# Fitting a minibinder to an OmpH family protein

Target, an OmpH family outer membrane protein from a Gammaproteobacteria bacterium: MKRFTIFTLFLVSAGFAWSPSAAAQEIKIGFVNIVRVMEQAPQAEAAREALEQEFSGRDASLTTGRDSIIELERKLRTEAEIMSAEQREDLERDIASRKLDFNRDREELQEDFNIRRNEELSDLQRVVYEVIVEVAKSEDYDLMVTERVLYASERIDITDTILERLQDI

Starting binder, 70 residues: MRRISPEDGMQLFRAEMNRIINEHQRPYVERESAKVRAAAGDSPDAGDPDYQAFDALRINIRFPRNLLRP

The predicted pose of the binder on its target:
Amino acid sequence: MKRFTIFTLFLVSAGFAWSPSAAAQEIKIGFVNIVRVMEQAPQAEAAREALEQEFSGRDASLTTGRDSIIELERKLRTEAEIMSAEQREDLERDIASRKLDFNRDREELQEDFNIRRNEELSDLQRVVYEVIVEVAKSEDYDLMVTERVLYASERIDITDTILERLQDI
Amino acid sequence: MRRISPEDGMQLFRAEMNRIINEHQRPYVERESAKVRAAAGDSPDAGDPDYQAFDALRINIRFPRNLLRP
């Protein structure tokens, strides 16, 4: 007795793994709002406080000096008729001398403030840039942009992440 | 093709921050200077260039606080 076995042809299902290769080609872009960083970074607050503490005394001294000159000028305008020529000339000379000292001290304050402000700003720029780059590298960003954009969605805005990192150093 | 080096990136960032600060500083100094002149009115001291320079310096000292705070 011969038995014939019918072979059923099975379709070979090759397991095709669906590759998410499109995800591997995506570009990760971050946006940082520099105005918000400058407004809210603790290092920016520290810089403002340092400059205020450093210059408040010299600002007050110049204000007092100006007010004294103004009062002497008022005296010259309102009491000249009751002064001798010698008294008036002495007052005029005193006013001129005080104005010279005021302008010298103002120029020195301006120069010293500019130097210190630029130092604080330079340090702030360095710290913020380093944090931006550190976050960009650790979170695999391909591009970081900050200004001169027409639109940035909330999804790409990492300003809060930068501020949080700045608070932890 | 030239990539942005760390030195180039820092220089670009510094330039952008300086631009932003200067753009906010100019209108702030102008507004505060106008308030000081208005408060002085017709005072003989209102037109003195040396006092105007001092007022501008005082306003500039305060500007870092305003730019770095809302």
């Amino acid at each position: 007795m011969k038995r014939f076995t019918i072979f059923t042809l099975f379709l070979v299902s090759a397991g095709f793994a669906w590759s998410p290769s499109a995800a591997a080609q995506e570009i990760k872009i971050g946006f940082v709002n520099i105005v918000r960083v400058m407004e809210q970074a603790p290092q920016a607050e520290a810089a403002r406080e340092a400059l205020e503490q450093e210059f408040s005394g010299r600002d007050a001294s110049l204000t007092t000096g100006r007010d004294s000159i103004i009062e002497l000028e008022r005296k010259l305008r309102t009491e000249a008729e009751i002064m001798s020529a010698e008294q008036r000339e002495d007052l005029e000379r005193d006013i001129a001398s005080r104005k010279l000292d005021f302008n010298r001290d103002r120029e020195e304050l301006q120069e010293d403030f500019n130097i210190r402000r630029n130092e604080e700003l330079s340090d702030l720029q360095r710290v913020v840039y380093e944090v931006i780059v550190e976050v960009a590298k650790s979170e695999d960003y391909d591009l970081m942009v900050t200004e001169r954009v027409l639109y940035a969605s909330e999804r790409i805005d990492i300003t809060d992440t930068i501020l949080e990192r700045l608070q932890d150093i | 093709m030239r990539r942005i080096s760390p030195e180039d990136g820092m220089q670009l960032f510094r330039a952008e921050m300086n631009r932003i600060i200067n753009e906010h500083q100019r209108p702030y100094v102008e507004r505060e200077s106008a308030k000081v002149r208005a408060a002085a009115g017709d005072s003989p001291d209102a037109g003195d260039p040396d006092y105007q320079a001092f007022d501008a310096l005082r306003i500039n000292i305060r500007f870092p606080r305003n730019l770095l705070r809302p």

The site is mostly helical and mixes hydrophobic and charged side chains. The binder meets it with two helices, the loop between them and a tail. All structures and binding outcomes here come from prediction, and none from an assay.

Each design makes two swaps in the current lead, initially the starting binder, and replaces it only if predicted to be better.

## Helix 2 and the tail

Could L57→S in helix 2 and L68→Y in the tail cost the binder some of its grip?

Result: Yes, the predicted grip loosens greatly. In the current lead, L57 rests against target L109 and Q110, and L68 against target M38, A44 and R48. The new design has no reliable pose, so neither swap can be singled out.

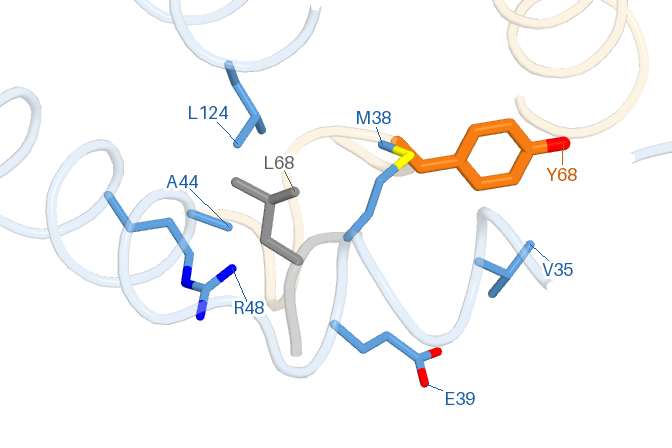
L68→Y, overlaid on the earlier pose near target M38, A44 and R48, with the old side chain gray, the new one orange and target residues blue. Throughout, dashed lines are the polar contacts of just the one model drawn; the text follows the consensus of the predictions, so the two can differ.

Consider R19→Q in helix 1 with L57→I. Does this raise, lower or preserve binding?

Result: It lowers predicted binding. Q19 removes a like-charge pairing with target R148 but finds no steady partner, while I57 keeps leucine's neighbors. The contacts do not explain the decline.

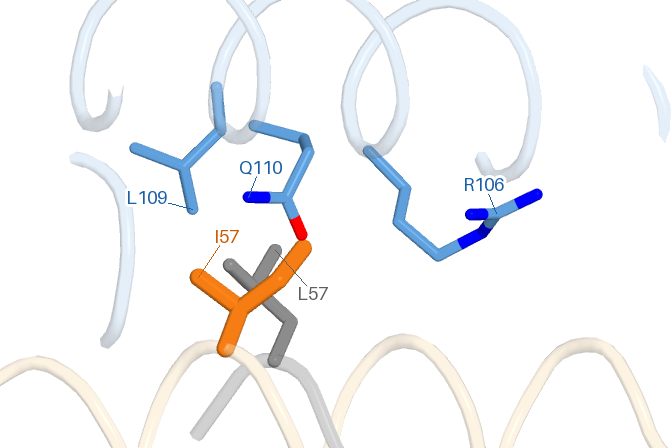
L57→I beside target R106, L109 and Q110.

Would you expect N60→S in helix 2 and R69→N in the tail to help the binder engage?

Result: Yes, they are predicted to help, and this design becomes the current lead. Position 60 only grazes target F113 either way. Neutral N69 may relieve the repulsion between binder R69 and target R48, and binder L68 now reaches target V35.

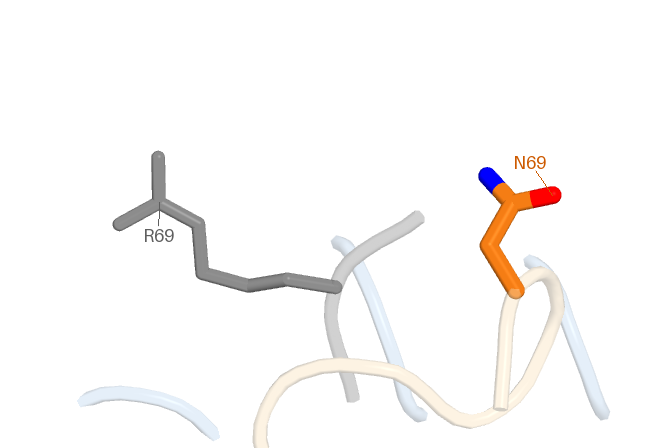
R69→N, with no target residue close enough to be drawn.

Could Q25→F in helix 1 and R65→F in helix 2 loosen the grip?

Result: No, the predicted grip stays about as before. R65 only brushes target R48, whereas F65 nestles among target M38, L51, L121 and their neighbors. F25 gives up a hydrogen bond to target R117, so gain and loss may cancel.

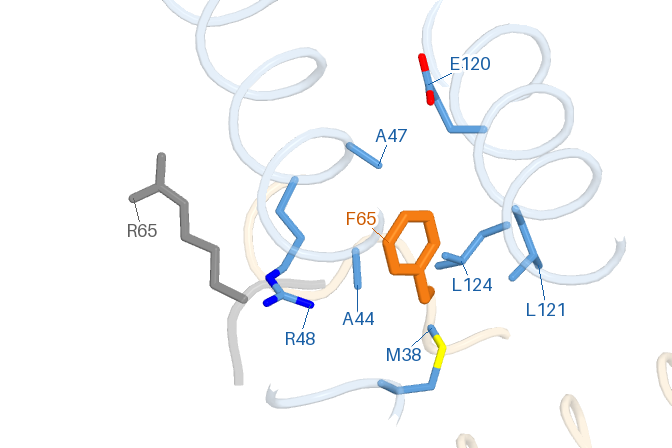
R65→F among target M38, R48, L121 and L124.

Consider Y51→M and D55→Q, both in helix 2. Does binding rise, fall or hold?

Result: Predicted binding falls sharply. M51 keeps tyrosine's contacts with target R66 and F102 but misses target I70. Uncharged Q55 loses the salt bridge to target R66. Either loss could weaken this patch.

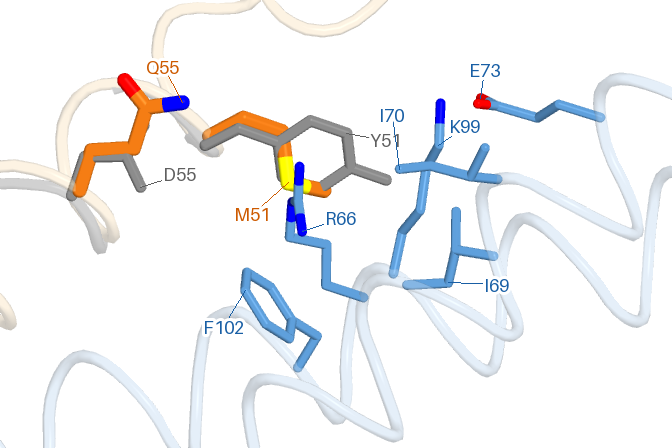
Y51→M and D55→Q near target R66, I70 and F102.

Would you expect M17→R in helix 1 and S60→F to aid engagement?

Result: No, they are predicted to hinder it severely, and no dependable pose emerges. M17 lies against target I34, M38 and Q125, a largely greasy spot that probably suits a charge poorly. Added bulk at position 60, near target F113, may also contribute.

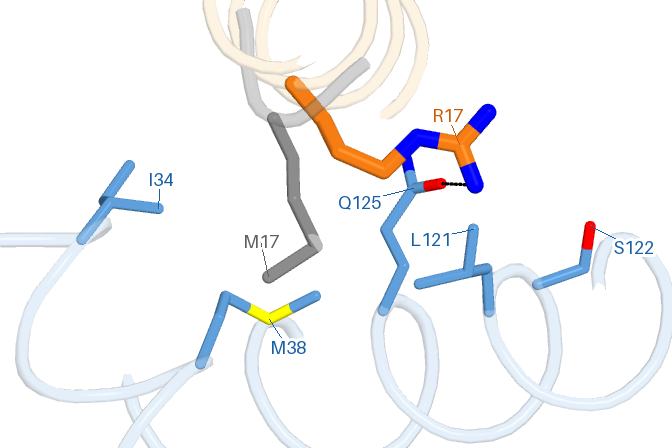
M17→R near target I34, M38 and Q125.

Could L57→A and L68→Q cost some grip?

Result: Yes, the modelled grip loosens. The short A57 keeps target Q110 but loses L109. Q68 retains a backbone hydrogen bond to target E39, yet sets a polar side chain against hydrophobic target V35. Both may reduce nonpolar burial.

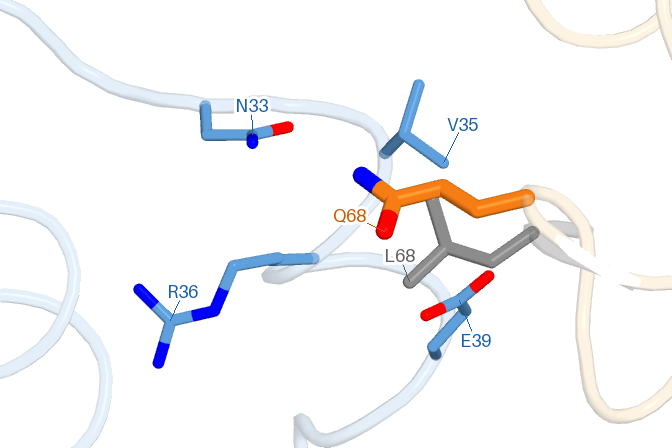
L68→Q beside target V35 and E39.

Consider L67→W and L68→E in the tail. Do they raise, lower or preserve binding?

Result: They lower predicted binding greatly, leaving the pose uncertain. The two leucines cover target V35, M38 and E39, and both hydrogen-bond to E39 through their backbones. Tryptophan may be too bulky, and glutamate may repel target E39.

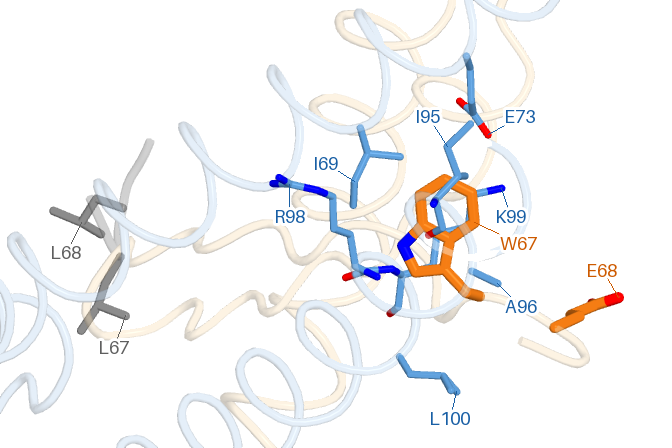
L67→W and L68→E overlaid on the earlier pose, with target I69, E73 and K99 among the residues drawn.

Would you expect I61→V in helix 2 and L68→K to help?

Result: No, they are expected to hinder engagement. The smaller V61 still touches target F113. K68 meets target E39 without forming a salt bridge, and loses both the backbone bond and target V35. Leucine may suit this spot better, though no design changes it alone.

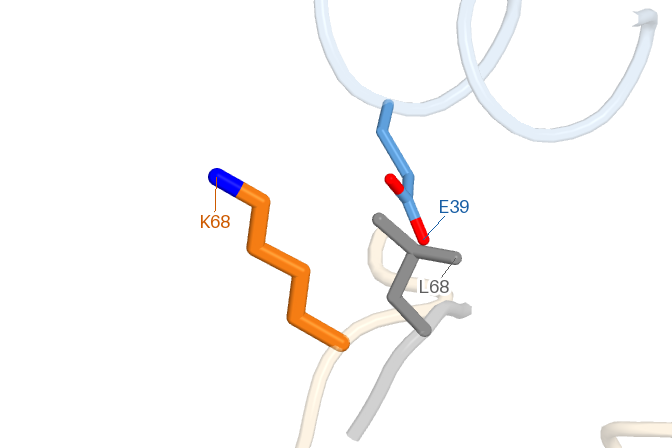
L68→K beside target E39.

Could S60→E and R65→M weaken the binder's hold?

Result: No, the predicted hold tightens, and this design becomes the current lead. E60 reaches farther than serine and lies against target F113. M65 trades a glancing contact with target R48 for hydrophobic packing on target M38 and L121. New salt bridges elsewhere, binder E23 to target R148 and binder D50 to target R106, may share the credit.

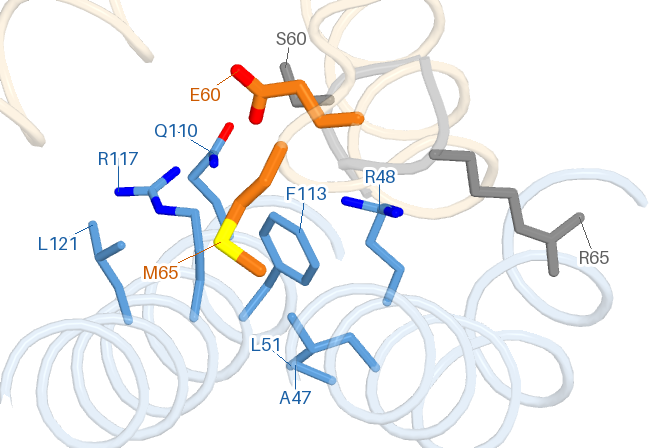
R65→M and S60→E near target R48, F113 and L121.

## Along the face of helix 2

Consider Y51→I with L57→I. Does binding rise, fall or hold?

Result: Predicted binding falls. I51, like methionine earlier, misses target I70. I57 loses target F113, which leucine reaches in the current lead. Isoleucine branches close to the backbone and may fit both places less well.

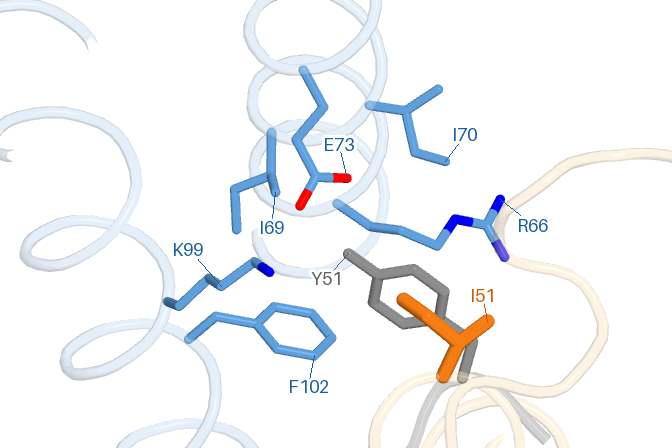
Y51→I near target R66, I70 and F102.

Would you expect F54→I and L57→F to help the binder engage?

Result: No, the prediction is far worse. F54 spans target L62, T63, R66, F102 and R106, while the smaller I54 loses T63 and R106. F57 keeps leucine's partners, but binder D50 loses its packing on target N103 and its salt bridge. Removing the broad ring at 54 is a plausible cause.

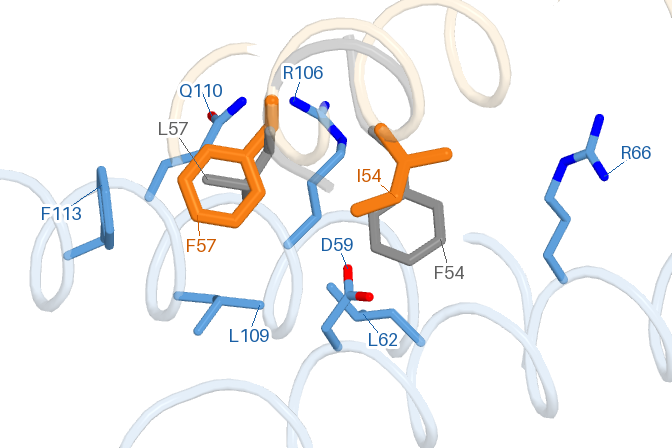
F54→I and L57→F near target L62, R66, R106 and L109.

Could R62→H and P64→W, late in helix 2, cost some grip?

Result: No, the predicted grip tightens, making this the current lead. R62 only skims target E52, whereas H62 hydrogen-bonds to target D59. P64 touches target R48 and L51, but W64 lies across target F113, R117 and L121, a surface well suited to a large ring. Binder M65 now meets target L51 and E52. Either swap may drive the gain.

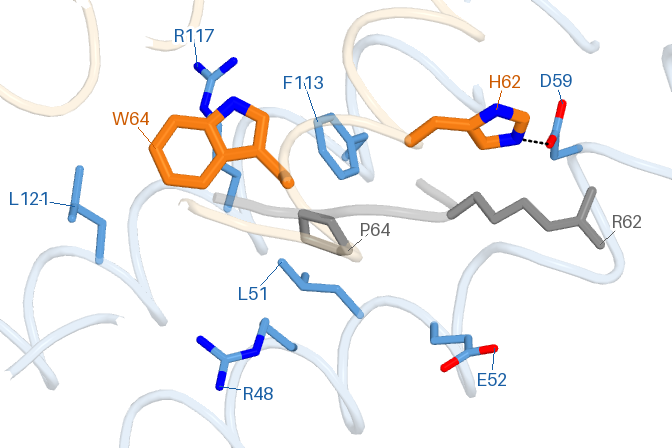
P64→W and R62→H near target D59, F113, R117 and L121.

## Helix 1 and the helix 2 patches

Consider E16→R in helix 1 and A53→L in helix 2. Do they raise, lower or preserve binding?

Result: They roughly preserve predicted binding. R16 removes a like-charge pairing with target E147, which also gains a salt bridge from binder R19. L53 touches target R106 just as alanine does. Better charge matching brings no evident benefit here.

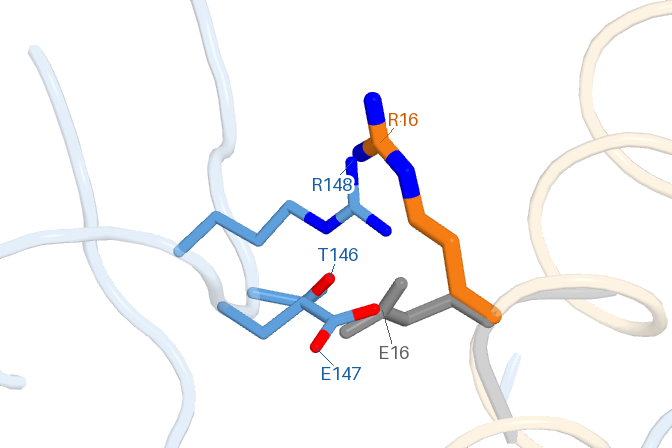
E16→R beside target T146, E147 and R148.

Would you expect L57→G and R58→T to aid engagement?

Result: No, predicted engagement seems unaffected. G57 gives up nearly all of leucine's packing. T58 hydrogen-bonds to target D59 and removes a positive charge near target R66, which may compensate. Leucine at 57 is thus dispensable in this pairing.

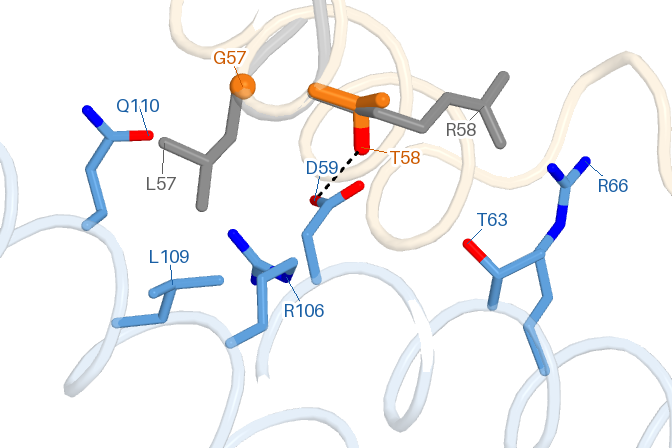
R58→T and L57→G near target D59, R66 and Q110.

Could E23→R in helix 1 and Y51→F loosen the grip?

Result: No, the computed grip is much the same. E23 has little contact with target R148 in the current lead, and R23 forms a salt bridge with target E147. F51 keeps all of tyrosine's partners and adds target I69, suggesting that the ring matters more than the hydroxyl.

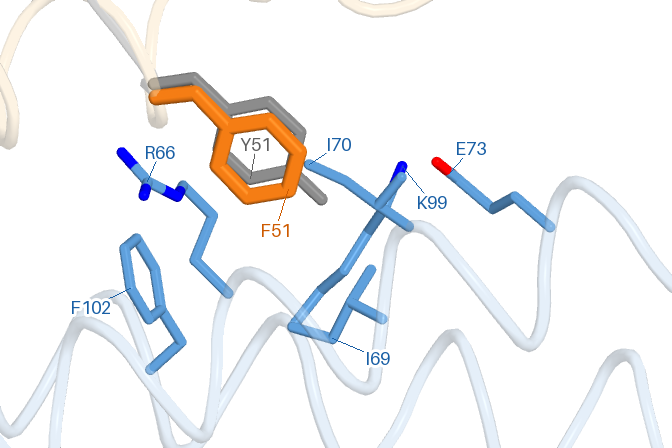
Y51→F among target R66, I69, I70 and F102.

Consider E16→N with M65→Q. Does binding rise, fall or hold?

Result: Predicted binding holds about level. Neutral N16 still touches target E147. Q65, similar in length to methionine, keeps target L51 and E52, so position 65 apparently need not be hydrophobic in this pose.

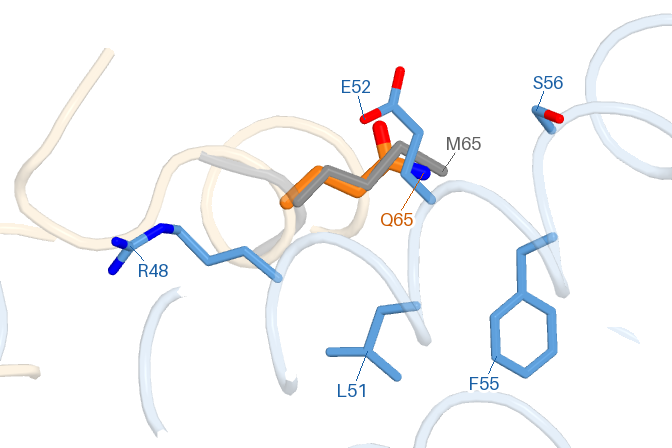
M65→Q near target L51 and E52.

Would you expect M10→Y in helix 1 and P70→R at the tail's tip to help?

Result: No, modelled engagement hardly changes. Y10 keeps methionine's packing on target R126 and Y129 and adds a backbone hydrogen bond to Y129, but binder R14 loses its bonds to target S122. P70 only grazes target E39, and R70 finds no lasting partner.

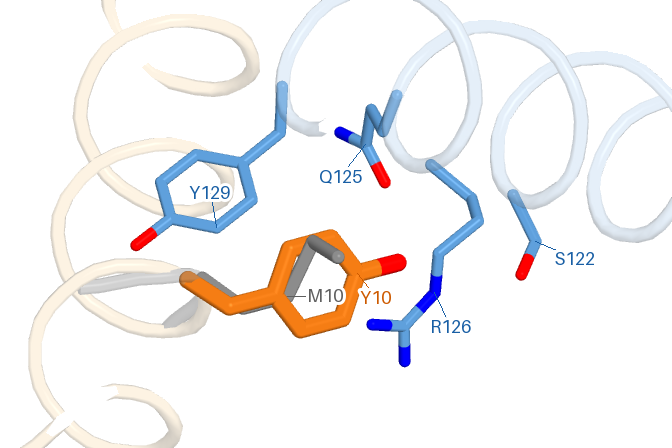
M10→Y beside target R126 and Y129.

## What this target wants

The best design carries N60→E (by way of serine), R62→H, P64→W, R65→M and R69→N. It is predicted to bind far better than the start, with a confidently modelled interface.

Its sequence: MRRISPEDGMQLFRAEMNRIINEHQRPYVERESAKVRAAAGDSPDAGDPDYQAFDALRIEIHFWMNLLNP

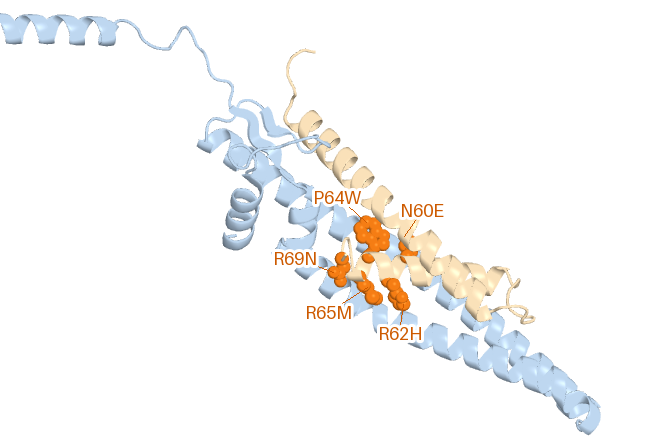
The final complex, with the target pale blue, the binder pale orange and side chains that differ from the start as orange spheres.

On helix 1, the predictions favor hydrophobic binder residues at 13, 17, 20 and 21 against the target patch around I34, M38 and V128, with binder R14 and N18 hydrogen-bonding to target Q125. Of these, only 17 is varied.

On helix 2, they favor aromatic rings at 51 and 54 around target R66 and F102, with binder D55 pairing with that arginine. Binder E60, I61 and W64 cover target F113, while E60 also forms a salt bridge with target R117 and H62 bonds to target D59. In the tail, they favor leucines at 67 and 68 near target V35 and M38, and a neutral residue at 69. Binder positions 10, 16, 23, 53 and 70 appear more forgiving.

The predictions argue against charge at 17, nonaromatic residues at 51 or 54, and polar or charged residues at 68. Because every swap comes with a partner, these preferences remain inferences.